The antibody fragment followed here covers an acidic loop, neighboring strands and one face of a helix on its target, an LTD domain-containing protein from a Flavobacteriales bacterium. All structures and binding effects below are inferred by computation, not observed in experiments.

Target: MNKLYTLTLCIFSVIAFSSCEKCSTCTTTSEDPETFGTVITDEVCGSGRDYDDQIEIYNTANWDCVEND

Starting binder: VH: EVQLVESGGGLVQPGGSLRLSCAASGFTFSDYEMHWVRQAPGKGLEWVAGIDPGSGNTYYADSVKGRFTISADTSKNTAYLQMNSLRAEDTAVYYCARTGFDYPKYIKYWGQGTLVTVSS VL: DIQMTQSPSSLSASVGDRVTITCRASQDVFKFLAWYQQKPGKAPKLLISWASILQSGVPSRFSGSGSGTDFTLTISSLQPEDFATYYCQQYLSYPLTFGQGTKVEIK

The two are predicted to dock like this:
């Protein structure tokens, strides 16, 4: 129900707009001796080039980003 | 044990020069960035300069660009800050600092600082 | 340049109080935010990296949260040794920039 609502709203706005908002989960694991093995996570949400640029910042920092379903 | 020991601070007249040294031990020097951060009396922290010994890249705050030069001698495990054309507003405690290992690199270890006083 | 603004500039609190300090970045710094503690006459000490990751030896009463532009340092139950000045710092890009500091004093 809620997912269908979200898709419907997104479709109505697409023609004059960028793609629907999407999210990725970006993670890294600390290799610093004092925090070794600690997993750090952030969620990145957006659309279009702004979203792609944000993901690239994380990739440049050697984080691993995986798009959410 | 990570140790950072600054030296070279002192009293200098405006327009003068000083060279600060930071002797580092307890880690592989080339794996980490070295930074200088200063604190004027009663004021907050201000980043001054950084060096990545691996790439050789250097970075400067606008307030010191063209007047200060950061360098490193990996054979001596020592970072330097050459300060020229000193001004009264450069008066501060200067901390040597080392980053953590992870990227992007955050400042993690600090020395005890060395006082630079620029006064007539 | 990314400006970091802390609030409040100072506060008075009693032992046992919950203390909250905020830090706002002028643009998105993602998770690339550190917190430092500084006592008078001493060098700063790193408390938290990546906005929320406690450094080794930092008491669990310290916690950090946030991402993007708005960040919070919380001390759940203030102890006598926690009276200090606290700084946030972004490390996304050069120049590295600090907040102006928050002084936590005894009430």
């Amino acid at each position: 129900m809620n997912k269908l609502y979200t898709l419907t709203l997104c479709i109505f706005s697409v023609i004059a707009f960028s793609s629907c908002e999407k999210c990725s989960t970006c993670t890294t694991t600390s290799e610093d001796p004092e925090t070794f093995g600690t997993v750090i996570t952030d969620e990145v949400c957006g659309s279009g080039r702004d979203y792609d640029d944000q993901i690239e910042i994380y990739n440049t920092a050697n984080w691993d980003c995986v798009e959410n379903d | 044990e990570v140790q950072l020991v600054e030296s070279g601070g002192g009293l200098v007249q405006p327009g003068g020069s000083l060279r600060l040294s930071c002797a580092a031990s307890g880690f592989t020097f080339s794996d980490y960035e070295m930074h200088w951060v200063r604190q004027a009396p009663g004021k907050g922290l201000e980043w001054v300069a950084g060096i990545d010994p691996g790439s050789g890249n250097t970075y400067y705050a606008d307030s010191v660009k063209g007047r200060f030069t950061i360098s490193a001698d990996t054979s001596k495990n020592t970072a330097y800050l050459q300060m020229n054309s000193l001004r009264a507003e450069d008066t501060a405690v200067y901390y040597c600092a080392r980053t953590g290992f992870d990227y992007p690199k955050y400042i993690k270890y600090w020395g005890q600082g060395t006082l630079v006083t620029v006064s007539s | 340049d990314i400006q970091m603004t802390q609030s409040p500039s100072s506060l008075s609190a009693s032992v046992g109080d919950r203390v909250t300090i905020t830090c706002r970045a002028s643009q998105d710094v993602f998770k690339f935010l550190a917190w430092y503690q500084q006592k008078p006459g001493k060098a700063p000490k790193l408390l938290i990296s990546w906005a929320s990751i406690l450094q080794s030896g930092v008491p669990s009463r310290f916690s950090g949260s946030g991402s993007g532009t708005d960040f919070t340092l919380t001390i759940s139950s203030l102890q006598p040794e926690d009276f200090a000045t606290y700084y946030c710092q972004q490390y996304l890009s050069y120049p590295l920039t600090f907040g102006q500091g928050t002084k936590v004093e005894i009430k």

Numbering runs sequentially along each chain, not by an antibody scheme. Binder residues are labeled heavy or light. Each variant is built on the template, the best design so far.

## Variant 1: heavy D102G, light S56R

Heavy D102, in CDR-H3, hydrogen-bonds to target S30 and the backbone of target E31 and D32. Light S56, in CDR-L2, rests against target E34. Calculations indicate that the pair disfavors complex formation, so the template stays. No reliable pose emerges, though glycine would necessarily forfeit the aspartate's side-chain bonds.

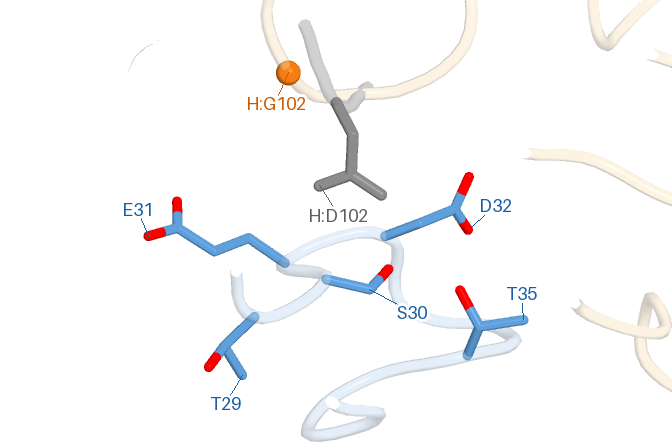
Heavy D102G, with the old side chain in gray, the new residue in orange and target residues, including S30, E31 and D32, in blue. Throughout, dashed lines are the polar contacts of just the one model drawn; the text counts only contacts that most of the models share.

## Variant 2: heavy Y103E, light K31I

Heavy Y103 lies against target T60 and A61, and light K31, in CDR-L1, against target D42. With these replacements, predicted affinity rises, and both enter the template.

Heavy E103 keeps the contact with target A61 and adds a backbone hydrogen bond to target W63. Light I31 touches target D42 and W63. A branched, nonpolar side chain may suit the tryptophan's surroundings, but either replacement could be responsible.

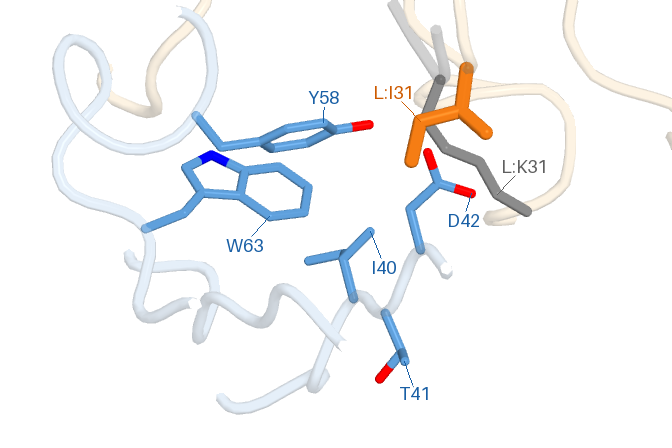
Light K31I near target I40, D42 and W63.

## Variant 3: light F30H/I31K

Light F30 meets the target helix at Q54 and I57, while light I31 touches target D42 and W63. The double replacement compromises predicted affinity and is dropped.

Light H30 hydrogen-bonds to target Y58, and light K31 to the backbone of target T41. However, heavy D102 and Y109 each lose a hydrogen bond to the acidic loop, which may outweigh those gains.

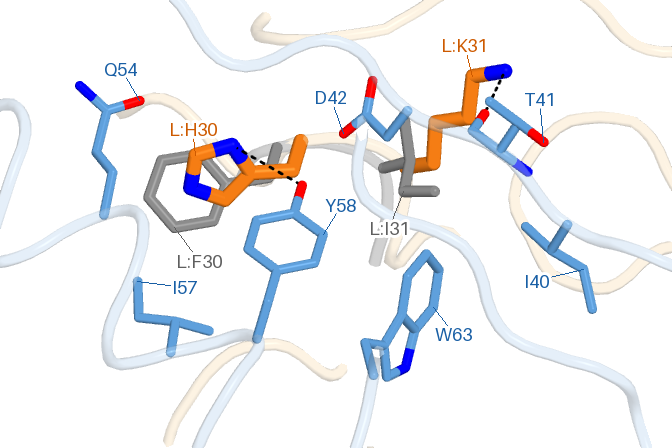
Light F30H/I31K with target T41, D42, Q54 and Y58.

## Variant 4: light F30H/S56H

Light F30 again starts against target Q54 and I57, and light S56 shares a backbone hydrogen bond with target E34. This sequence is predicted to bind more tightly and becomes the template.

Light H30 touches only target Q54, and light H56 leans on target E34, so the contacts offer no clear explanation. Since light F30H also appears in variant 3, its partner probably decides the outcome.

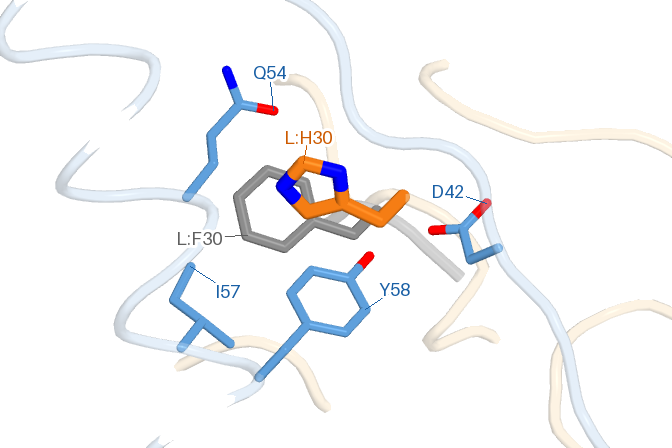
Light F30H beside target Q54, I57 and Y58.

## Variant 5: heavy F101Y, light H30Y

Heavy F101 sits against target E31 and bonds through its backbone to target D32. Light H30 touches target Q54. Modeled binding comes out weaker than for the template, which stands.

The tyrosines extend their packing, heavy Y101 to target D32 and light Y30 to target I57. Heavy D102 stops packing against target D32, so the added bulk may disturb the loop's fit.

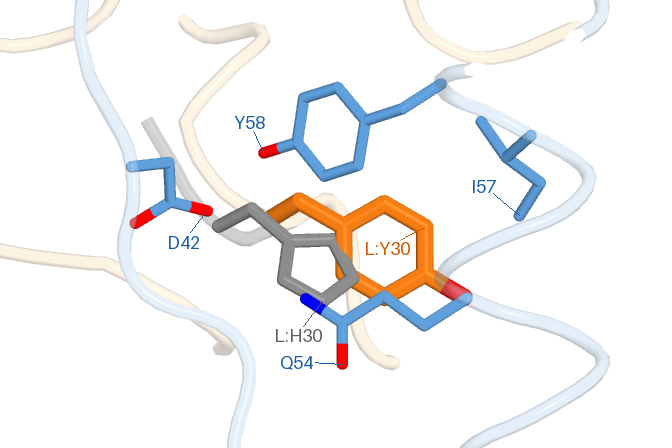
Light H30Y beside target Q54 and I57.

## Variant 6: heavy Y109W, light F32R

Heavy Y109 hydrogen-bonds to target E34, and light F32 nestles against target Y58 and W63. The affinity prediction is sharply down, and neither replacement is kept. There is no dependable pose to inspect, but arginine plausibly makes a poor substitute for a nonpolar ring beside two aromatics.

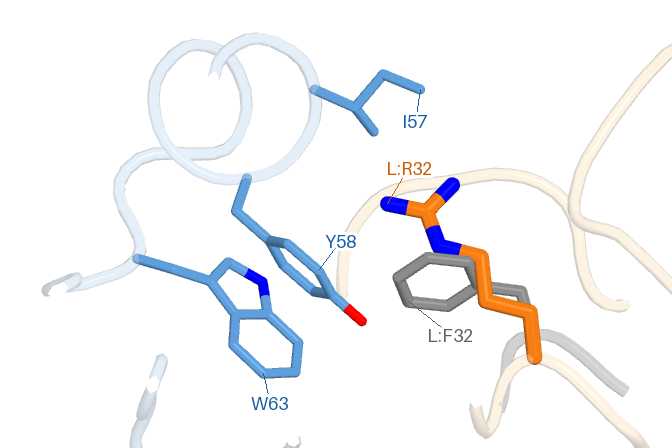
Light F32R with target Y58 and W63.

## Variant 7: heavy G100A/P104I, light L54Y

All three original residues merely graze the target: heavy G100 at D32, heavy P104 at A61 and W63, and light L54 at T35. The calculations strongly disfavor this complex, and the template is unchanged.

Heavy I104 settles against target A61, but heavy F101 and D102 lose hydrogen bonds to target D32 and S30, respectively. Glycine permits unusual backbone angles and proline restricts them, so replacing both may reshape CDR-H3.

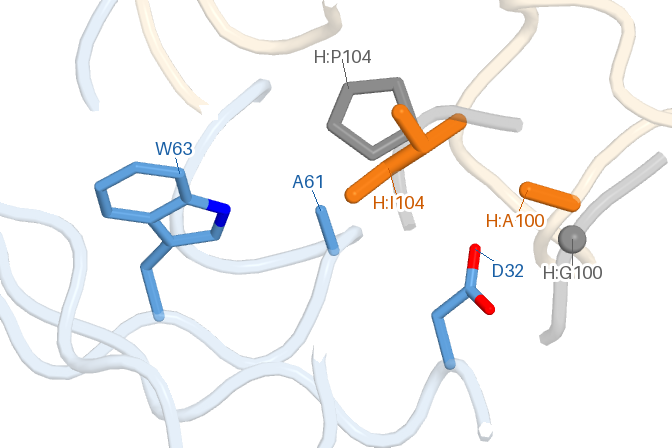
Heavy G100A/P104I near target D32, A61 and W63.

## Variant 8: heavy D102I, light I31L/L54I

Heavy D102 bonds to target S30, E31 and D32, light I31 contacts target D42, and light L54 skims target T35. Computed affinity falls steeply, and the variant is discarded. Its pose is uncertain, but isoleucine's side chain cannot hydrogen-bond, making heavy D102I the leading suspect.

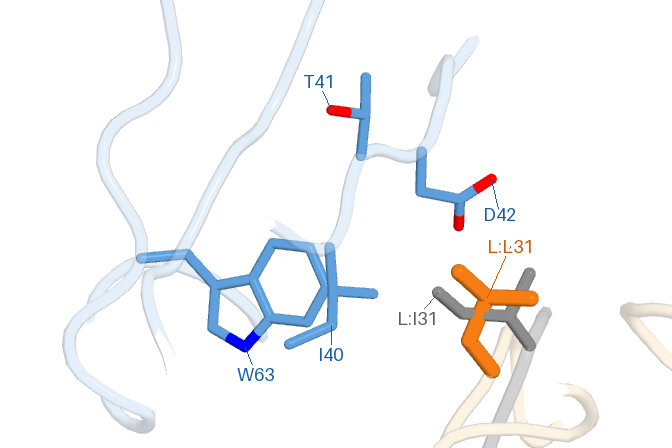
Light I31L near target I40, D42 and W63.

## Variant 9: heavy D102Y, light H30Y

Heavy D102 holds target S30 through D32, while light H30 meets target Q54. The pair severely compromises predicted affinity and is set aside, with no trustworthy pose. Light H30Y accompanied a smaller loss in variant 5, suggesting that a bulky ring fits the aspartate's site badly.

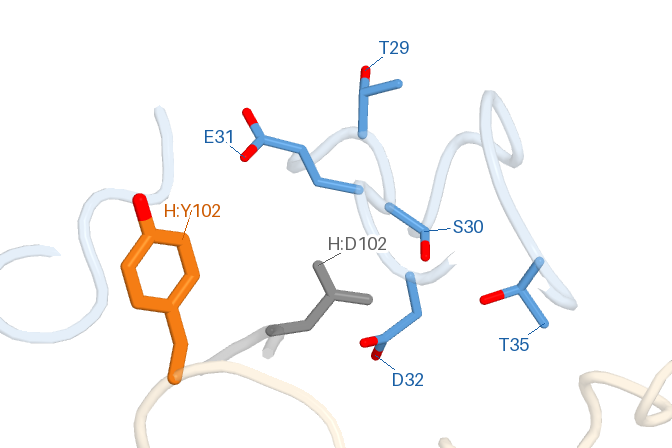
Heavy D102Y, laid onto the template's pose, with target S30, E31 and D32.

## Variant 10: heavy E103F, light I31K

Heavy E103 touches target A61 and bonds through its backbone to target W63. Light I31 lies against target D42. This sequence is expected to bind far more loosely, so the template remains.

The binder cannot be placed reliably. Still, an aromatic ring and a lysine roughly undo variant 2, supporting the idea that at least one of those earlier replacements matters.

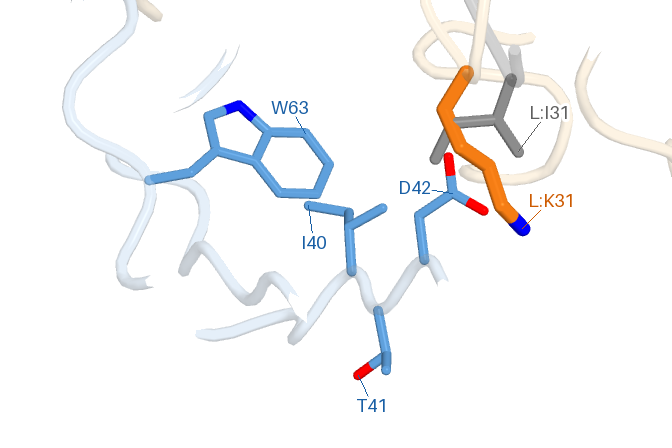
Light I31K with target T41, D42 and W63.

## Variant 11: heavy E103D, light F32H

Heavy E103 contacts target A61 and W63, and light F32 presses against target Y58 and W63. Predicted binding comes out far weaker than for the template, and both replacements are dropped.

Heavy D103 preserves the glutamate's contacts. Light H32 gains a hydrogen bond to target Y58 but loses target W63, and light L92 leaves target I57. The smaller, more polar ring probably covers this hydrophobic patch less well.

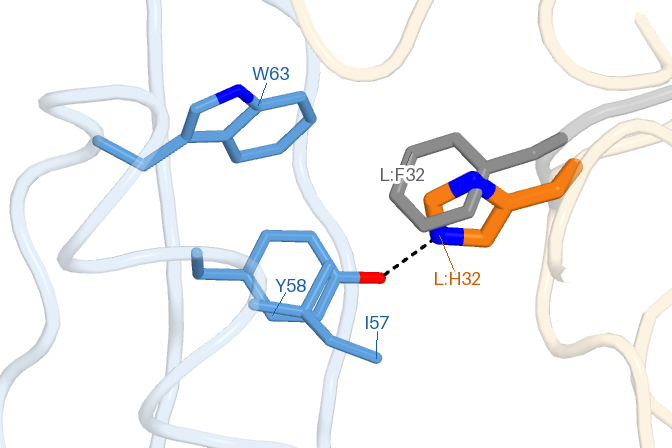
Light F32H beside target I57, Y58 and W63.

## Variant 12: heavy F101Y/K108P, light L96W

Heavy F101 contacts target E31 and D32, heavy K108 forms a salt bridge with target E34, and light L96 has no lasting target contact. The affinity prediction is up, and all three replacements join the template.

Heavy Y101 keeps the same contacts, while neither heavy P108 nor light W96 steadily touches the target. Target E34 loses the salt bridge and its bond to heavy Y109, but gains packing from light Q55. The benefit may be indirect, through loop shape or the fit between heavy and light chains.

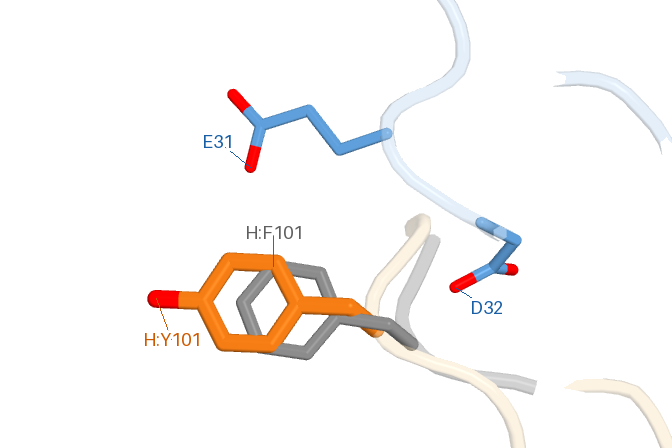
Heavy F101Y with target E31 and D32.

## Variant 13: heavy Y101G, light H56Y

Heavy Y101 rests on target E31 and bonds to target D32. Light H56 both touches and bonds to target E34. Calculations indicate that these replacements disfavor binding, so neither is adopted.

The backbone hydrogen bonds survive, and light Y56 still lies against target E34. Heavy G101 has no ring to cover target E31, and that loss, or added flexibility, is the likely cost.

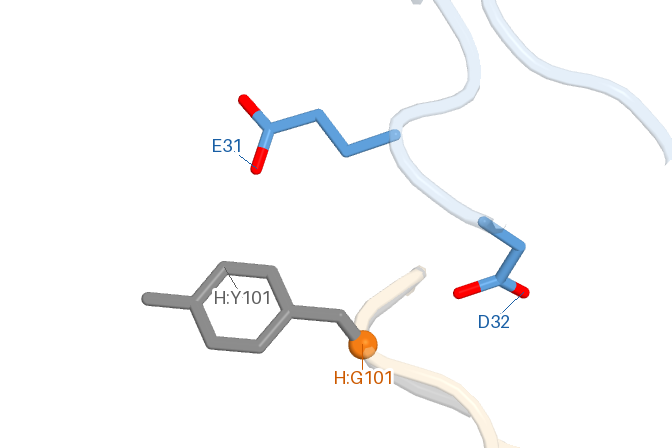
Heavy Y101G with target E31 and D32.

## Variant 14: heavy Y106M, light L54N/Y94T

In this template, heavy Y106 hydrogen-bonds to target D32, light L54 brushes target E34 and T35, and light Y94 makes no persistent target contact. Predicted affinity rises, and the trio is carried forward.

Heavy M106 gives up the hydrogen bond, and light N54 and T94 add no contacts. The interface alone does not explain the gain.

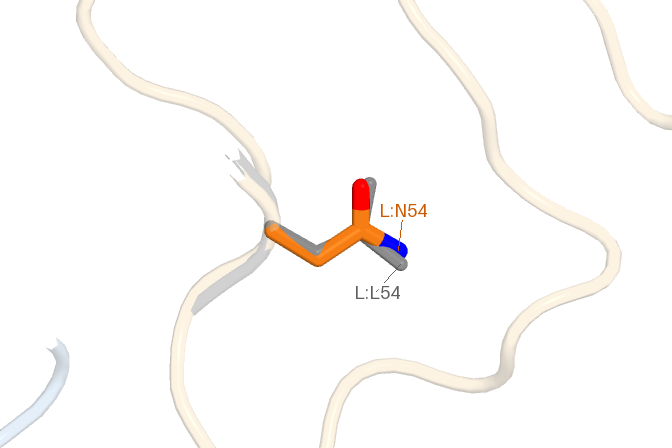
Light L54N, with no target residue close enough to draw.

## Variant 15: heavy G100S/Y109N, light I31R

Heavy G100 and Y109 lightly touch target D32 and P33, respectively, and light I31 contacts target D42. The combination badly compromises predicted affinity and is not kept.

Light R31 reaches target I40 and bonds to the backbone of target T41. Heavy S100 remains peripheral, and heavy N109 loses contact. As in variant 7, losing the glycine may strain CDR-H3, though the arginine could also contribute.

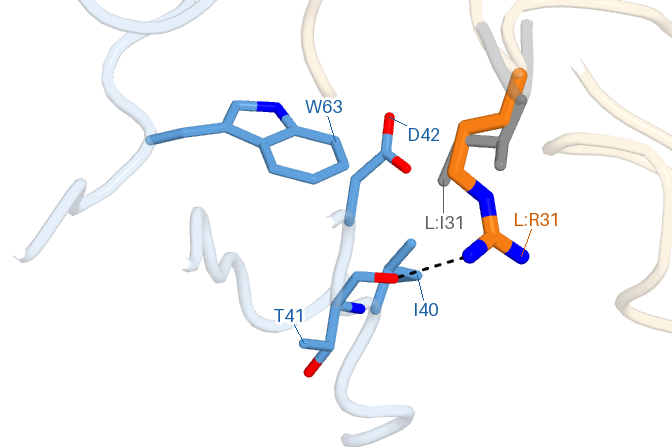
Light I31R with target I40, T41 and D42.

## What the target wants

The best design is variant 14, predicted to bind far better than the starting antibody, with a confidently modeled interface.

Its sequence: VH: EVQLVESGGGLVQPGGSLRLSCAASGFTFSDYEMHWVRQAPGKGLEWVAGIDPGSGNTYYADSVKGRFTISADTSKNTAYLQMNSLRAEDTAVYYCARTGYDEPKMIPYWGQGTLVTVSS VL: DIQMTQSPSSLSASVGDRVTITCRASQDVHIFLAWYQQKPGKAPKLLISWASINQHGVPSRFSGSGSGTDFTLTISSLQPEDFATYYCQQYLSTPWTFGQGTKVEIK

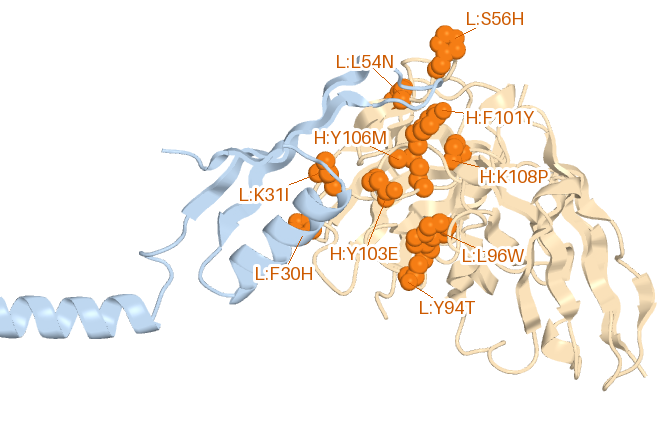
The final complex, with the target pale blue, the binder pale orange and side chains that differ from the start as orange spheres.

Every variant combines replacements, so preferences at single positions are inferences. At the acidic loop, the predictions favor a compact hydrogen-bond acceptor, heavy D102, despite the like charge of target D32. They also favor an aromatic ring at heavy 101 over target E31, with light Q55 and H56 beside target E34.

On the helix and strands, they favor nonpolar cover: light F32 against target Y58 and W63, and light I31 beside target D42. Heavy E103 adds a backbone bond to target W63, and light H30 meets target Q54. Light W50, I53 and L92 also pack here, although none was varied.

The predictions argue against replacing heavy D102, putting polar side chains at light 32 or tyrosine at light 30, and disturbing heavy G100 or P104. Nor does this acidic surface simply reward positive charge: every variant introducing lysine or arginine is predicted to bind worse, even when it gains a hydrogen bond.